# Varying a nanobody against a spider cystatin domain-containing protein

Target sequence: MPGATGEVKEPDENIHQITKQVKNEVQSKTGLLFDEFEPVKYRSQLVNGTNYFIKVKLAPTQHLHLKVHKSVHSRVQENFGGDVILSAFQLNKKLDDELEYFQ

Starting nanobody: QWQLVESGGGLVQAGGSLRLSCTASGFTISDEFPAWYRQTAGNEREWVAFITSAGDTNYAKSVKGRFTISRDNAKNTVYLQMNSLKPEDTAVYYCATLGQRMKPDSSIHWGQGTPVTVSS

Predicted structure:
Amino acid sequence: MPGATGEVKEPDENIHQITKQVKNEVQSKTGLLFDEFEPVKYRSQLVNGTNYFIKVKLAPTQHLHLKVHKSVHSRVQENFGGDVILSAFQLNKKLDDELEYFQ
Amino acid sequence: QWQLVESGGGLVQAGGSLRLSCTASGFTISDEFPAWYRQTAGNEREWVAFITSAGDTNYAKSVKGRFTISRDNAKNTVYLQMNSLKPEDTAVYYCATLGQRMKPDSSIHWGQGTPVTVSS
């Protein structure tokens, strides 16, 4: 089994906040505007900090997967919201696609 | 080597229709995330429509119900059917692809654009 990857879970308040923080960055990078951008599943990976892999619903049959890194022990980053970094995202995902580890 | 070529733009009266085409060469359009954008004078490009690999479509609110995006994989081509055109639709229309995986250093691959003018 790959080390440090967690089970797929339902979003909690932390995941909702992370998803909100990165929505604007996804829209800016793609130029797309999303009416819905709701996390539906996630898993985590313990690294130096935590990698979150989040399945986000855009429409009933349209999803994307986010990879977001949240660093440890940064008061300055917390004050500026810089402890959450959008590392990558995957387009063209479906609800039943596996929420796999990706770089 | 990778190219997107738009066509079908022109001058049309308000209420009229145009069909834009975007043909990909050097890659397979259905492996990507094709979308249409437009740019009015003095403004940033704005998103118009996209179509997913599964064939699901999405539209900006300003064009929903008037524009239809579609794809013909055999011709490696994406279309934008524009009906009930308004002067506000006057813009340069760009076809683009996004990669299925996006990172901070990723870029959008743009076509050259096709101008559309809607006269009142």

The site on this spider cystatin domain-containing protein comprised helical K29 and T30, the loop G31–D35, T61 and Q62, and a strand running through F89 into a loop bearing L91 and N92. The nanobody's binding loops divided it up: CDR1 met target L32, L91 and N92, CDR2 mainly faced Q62, and CDR3 lay along the helix and strand. Framework Y37 and W47 covered target T30–L33.

Numbering is sequential along each chain, with no antibody scheme, and all mutations were in the binder. No binder was made or tested; structures and outcomes alike were computed.

## 1. I108→Q

The first step looked at I108→Q, and the predicted call was greatly reduced binding. In CDR3, I108 had rested against target T30; with glutamine, the binder could not be placed reliably. A polar amide probably substituted poorly for that hydrophobic contact. The starting nanobody remained the working design.

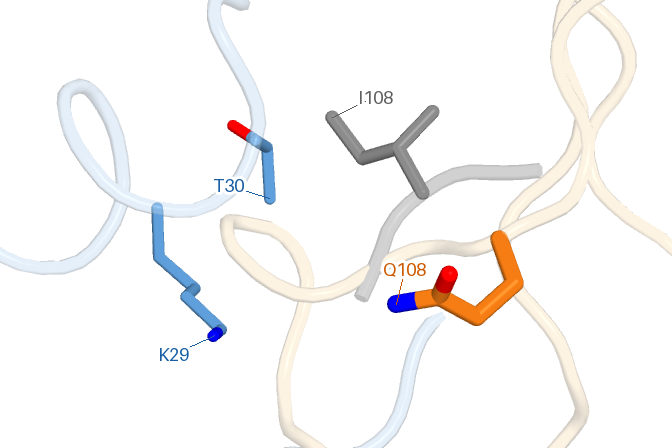
I108→Q laid onto the earlier pose near target K29 and T30, with the old side chain gray, the new orange and target residues blue. Dashes in these pictures mark polar contacts in a single prediction; the text follows the consensus of the predictions, so the two can differ.

## 2. N58→G/L98→F

Following N58→G/L98→F, the complex was predicted to be less stable, and the pair was dropped. CDR2's N58 had hydrogen-bonded to target Q62, while CDR3's L98 touched target T30 and L91. No dependable pose emerged. Losing the amide or crowding in a ring could each have been responsible.

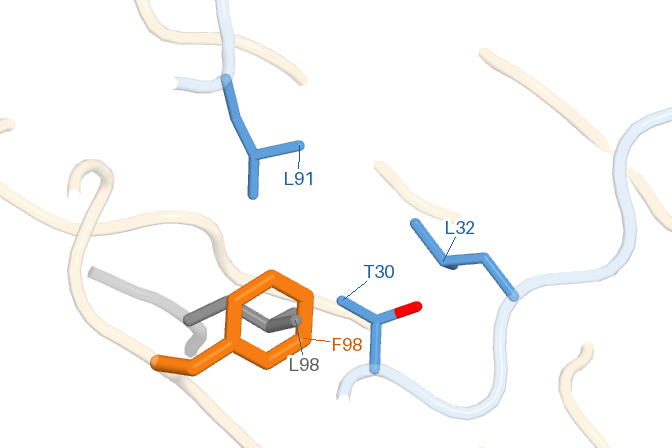
L98→F beside target T30, L32 and L91.

## 3. S106→Y

With S106→Y swapped in, the nanobody ended up a much weaker predicted binder, so serine stayed. This CDR3 residue had bonded through its backbone to target K29. The variant's placement was uncertain, but bulky tyrosine may have disturbed the loop shape behind that bond.

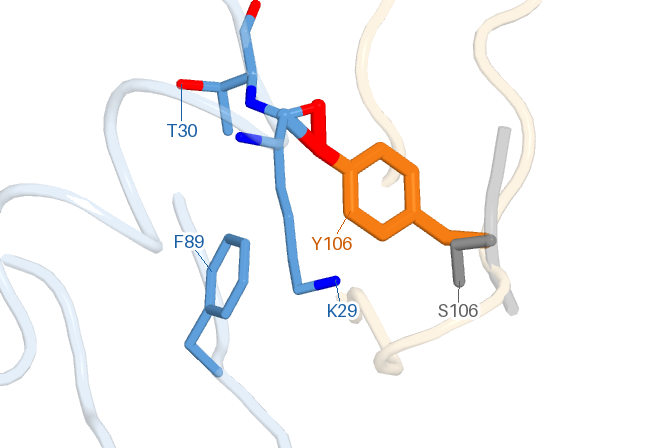
S106→Y near target K29, T30 and F89.

## 4. S53→I/P104→N

Predicted affinity for S53→I/P104→N fell far below the working design's, and neither mutation was kept. Both original residues made backbone hydrogen bonds, CDR2's S53 to target N92 and CDR3's P104 to target K29. With no trustworthy pose, added bulk and lost proline rigidity both remained possible causes.

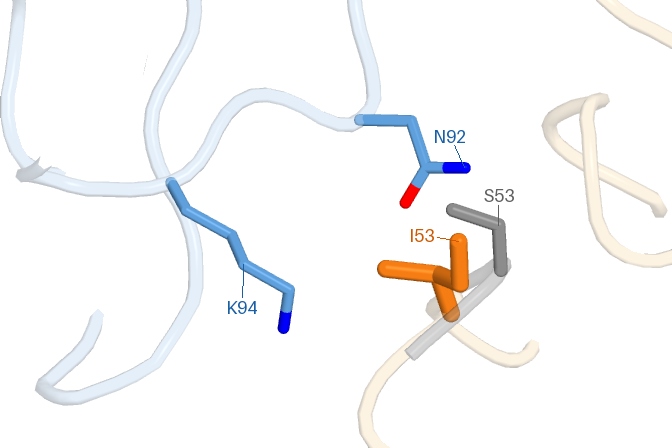
S53→I near target N92 and K94.

## 5. G99→P/Q100→D

Under G99→P/Q100→D, the modelled interface became far weaker, and the pair was discarded. In CDR3, G99 had grazed target L91, while Q100 paired backbones with L91 and leaned on target N92. No clear binding arrangement remained. Proline might have distorted the backbone, or aspartate introduced an awkward charge.

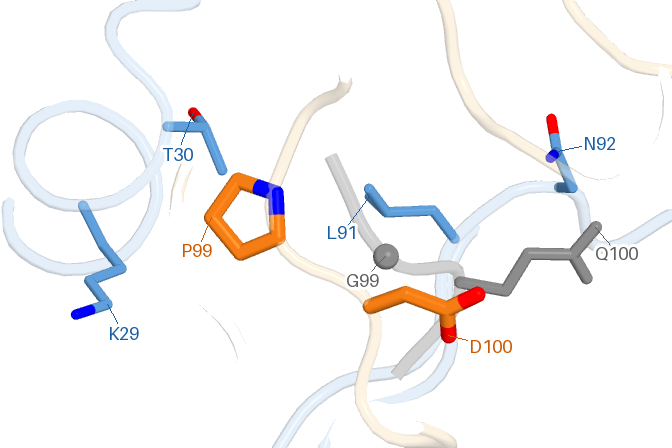
G99→P/Q100→D laid onto the earlier pose, with target K29, T30, L91 and N92.

## 6. F33→P

F33→P seemed highly unfavorable to predicted binding and was left out. The CDR1 phenylalanine had spanned target L32, L91 and N92, whereas the variant found no convincing position. Proline both removed a broad hydrophobic surface and constrained the backbone; either could have mattered.

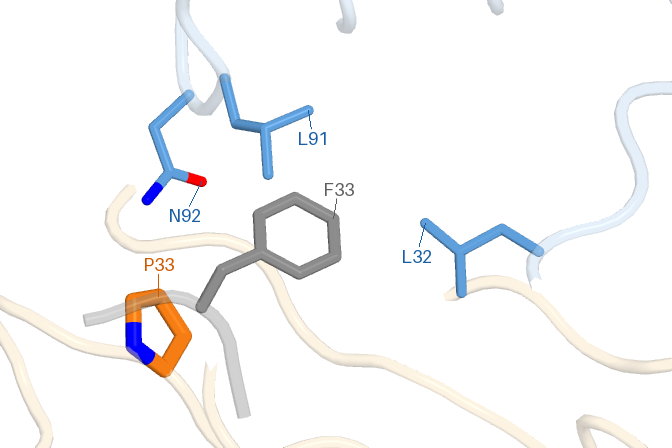
F33→P laid onto the earlier pose, with target L32, L91 and N92.

## 7. N58→D

For N58→D, the predicted call was sharply reduced binding, so asparagine stayed. Its hydrogen bond to target Q62 gave way to an uncertain pose. Because aspartate is nearly the same size, its negative charge or lack of a side-chain donor was a likelier cause than crowding.

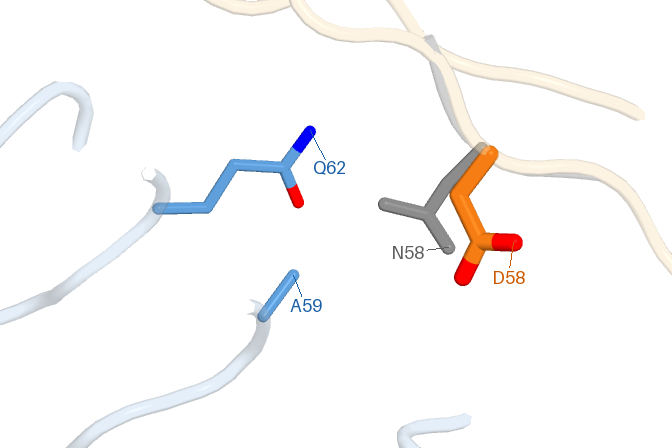
N58→D laid onto the earlier pose, with target A59 and Q62.

## 8. S53→T/D105→G

Following S53→T/D105→G, the computed complex was less stable, and the pair was set aside. Binder S53 had nestled against target N92, while CDR3's D105 only brushed target K29. The variant could not be positioned with confidence. Threonine's extra methyl or glycine's flexibility may have unsettled a loop.

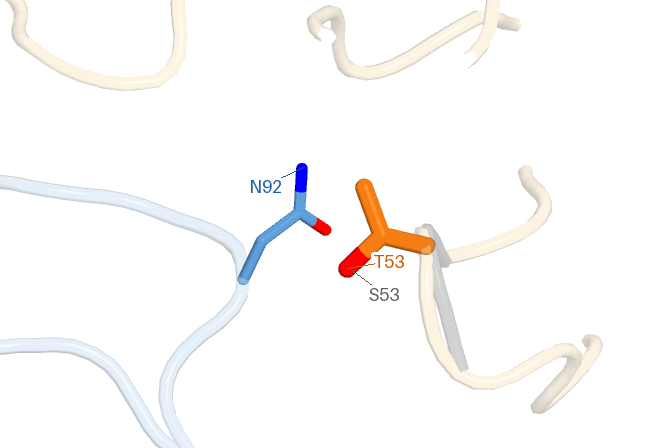
S53→T beside target N92.

## 9. R101→V

Swapping in R101→V gave a stronger predicted binder, which became the working design. In CDR3, arginine had contacted target F102 and hydrogen-bonded to the backbone of target Q103. Valine merely skimmed target A88, F89 and Q90, so contacts did not explain the gain. Its preference for an extended backbone may have suited pairing along that strand.

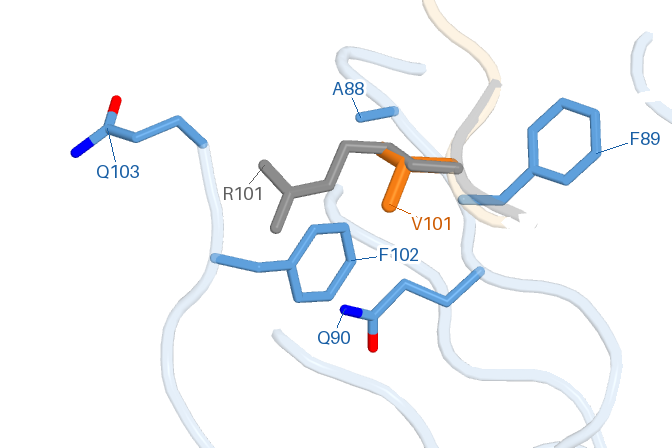
R101→V with target A88, F89, Q90, F102 and Q103.

## 10. D31→T/G99→P

With D31→T/G99→P, expected affinity diminished relative to the new working design, and neither was adopted. CDR1 position 31 had no lasting target contact before or after, and P99 lost glycine's light touch on target L91. Elsewhere, binder E32 and D56 lost hydrogen bonds to target N92 and T61, and binder F33 left target L32, suggesting an indirect disturbance.

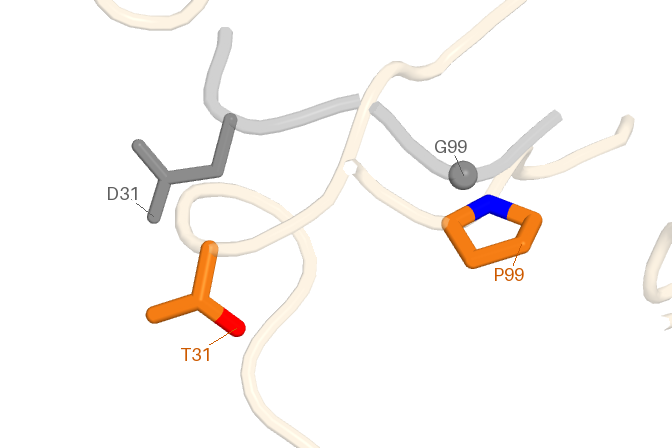
D31→T/G99→P, with no target residue near enough to draw.

## 11. L98→G

Under L98→G, the predicted interface became weaker, so leucine stayed. Glycine lost the contacts with target T30 and L91, and the binder shifted. Its framework gained contacts with target L32, L33 and T61, but binder E32 and Y37 lost hydrogen bonds, and binder F33 parted from target L32. Leucine's bulk apparently helped seat the nanobody.

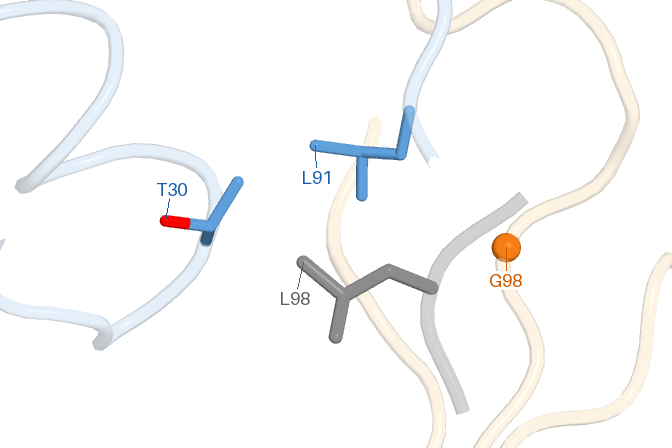
L98→G beside target T30 and L91.

## 12. K103→S

Placed in the working design, K103→S seemed unfavorable to predicted binding and was not retained. The CDR3 lysine had hydrogen-bonded to the backbone of target Q103. Serine, presumably too short to reach, only brushed target K29, S87 and A88. Binder E32 also lost its bond to target N92.

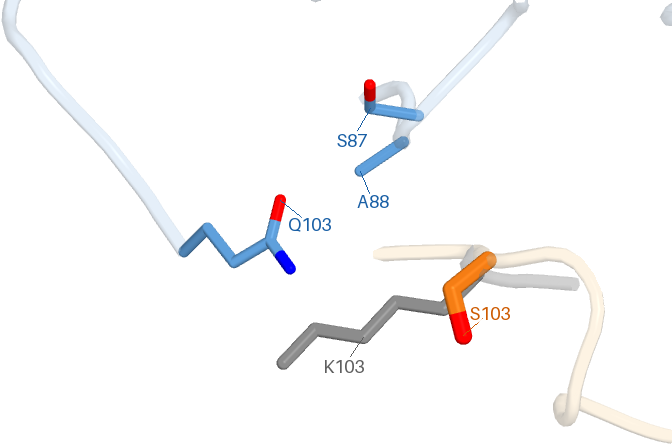
K103→S near target S87, A88 and Q103.

## 13. F50→Y/N58→P

This step looked at F50→Y/N58→P; the predicted call was enhanced binding, and both were carried forward. In CDR2, tyrosine preserved the ring's contacts with target L32 and Q62 and added a hydrogen bond to Q62. Proline gave up asparagine's bond to that glutamine, and binder E32 lost its bond to target N92. The hydroxyl plausibly helped, though this step alone could not separate the mutations.

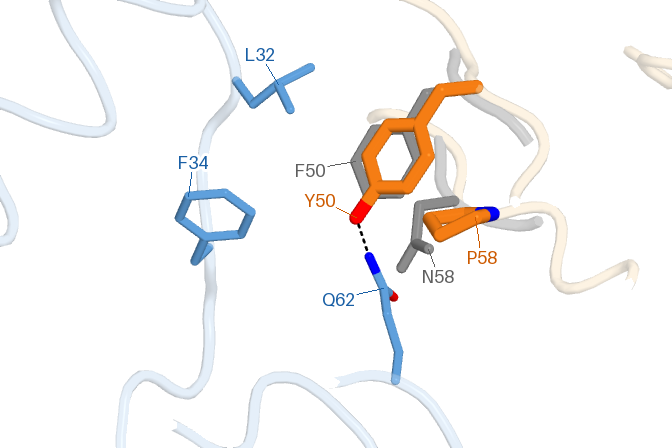
F50→Y/N58→P with target L32, F34 and Q62.

## 14. P58→N

Following P58→N, the modelled complex was more stable, and asparagine rejoined the working design. Like proline, it scarcely touched target Q62. However, binder T57 and E32 gained backbone hydrogen bonds to target Q62 and N92, although binder F33 lost contact with the latter. Releasing proline's constraint may have let CDR2 settle. The design now differed from that of step 9 only by F50→Y, supporting a benefit from tyrosine itself.

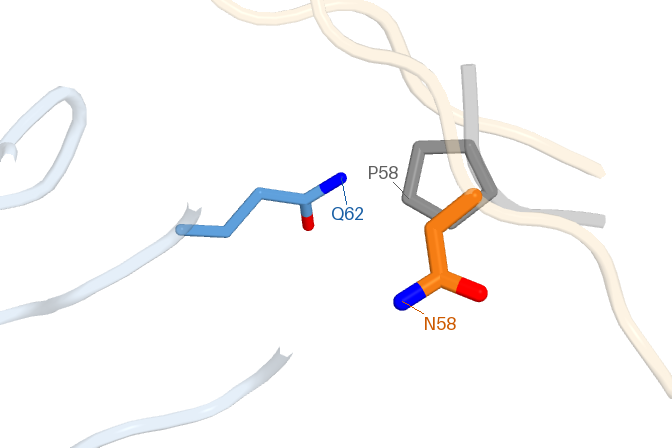
P58→N beside target Q62.

## 15. D105→P

Swapping in D105→P left a weaker predicted binder, so aspartate stayed. Its own contact with target K29 had been marginal, and proline made no steady one. Yet binder P104 and S106 both lost their backbone bonds to K29, suggesting that a second consecutive proline reshaped the loop.

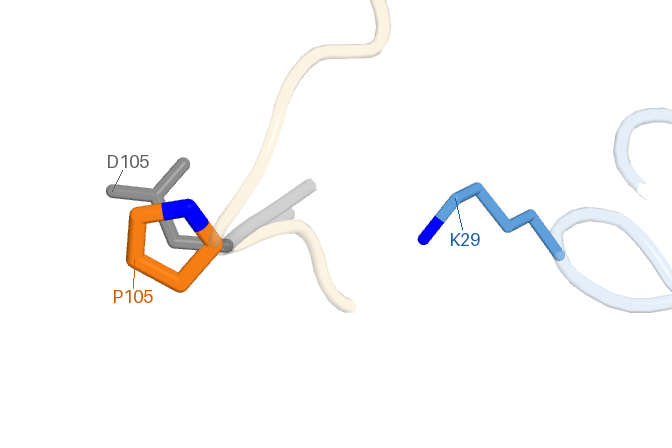
D105→P near target K29.

## 16. T57→Q/M102→D

Predicted affinity for T57→Q/M102→D was greatly diminished, and the pair was rejected. Binder T57 had bonded through its backbone to target Q62. CDR3's M102 had lain against target K29 and F89, pairing backbones with the latter. No reliable pose resulted. Placing a charge against the aromatic ring was plausibly costly, but T57→Q may also have contributed.

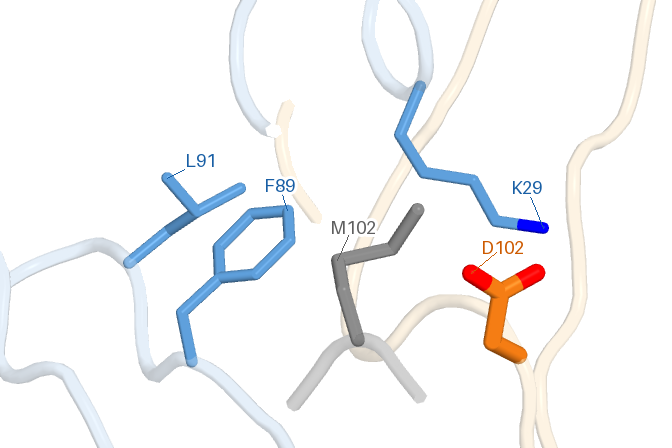
M102→D laid onto the earlier pose, with target K29, F89 and L91.

## 17. F33→L

Under F33→L, the computed interface became weaker, and phenylalanine was kept. Leucine still reached target L91 but not target L32, while target N92 lost its bond to binder E32 and its packing with binder S53. Hydrophobicity alone seemed insufficient: as with proline, the ring's breadth was missing.

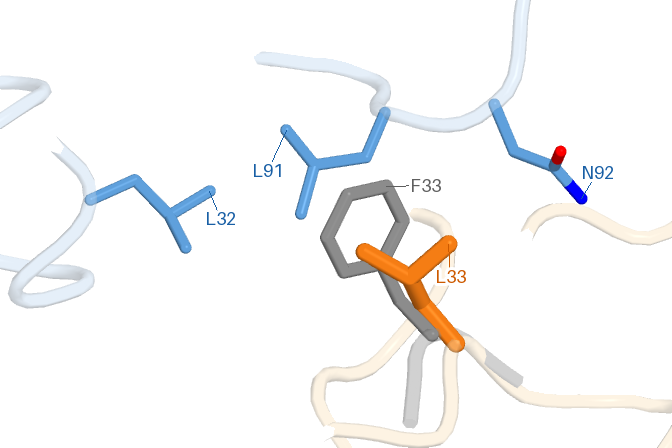
F33→L with target L32, L91 and N92.

## The resulting design

The best design overall came from step 14. It carried F50→Y/R101→V and was predicted to bind far better than the start, with a confidently modelled interface.

Final sequence: QWQLVESGGGLVQAGGSLRLSCTASGFTISDEFPAWYRQTAGNEREWVAYITSAGDTNYAKSVKGRFTISRDNAKNTVYLQMNSLKPEDTAVYYCATLGQVMKPDSSIHWGQGTPVTVSS

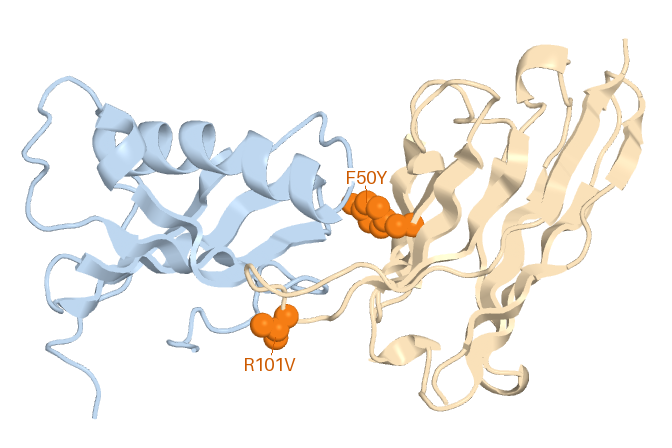
The whole final complex, with the target pale blue, the binder pale orange and the side chains from F50→Y/R101→V as orange spheres.

## What this target wants from a binder

The predictions favored hydrophobic cover over target T30, L32 and L91, supplied by an aromatic ring at binder position 33 and aliphatic side chains at 98 and 108. Binder M102 covered target F89, though it was never varied alone. Framework Y37 and W47 also contributed contacts, and binder K61 formed a salt bridge with target D35 in the final model; these three were never varied.

Around target Q62, the predictions favored neutral hydrogen-bonding partners, namely tyrosine at binder position 50 and asparagine at 58. In CDR3, they preferred valine to arginine at 101, a long lysine at 103 and a small serine at 106, in a loop whose backbone bonded to target K29, F89 and L91.

They argued against shrinking binder positions 33 or 98, making 108 polar, placing an acid at 58, or putting proline at 33, 58 or 105. Even where a residue hardly met the target, the predictions favored choices that preserved its neighbors' backbone bonds.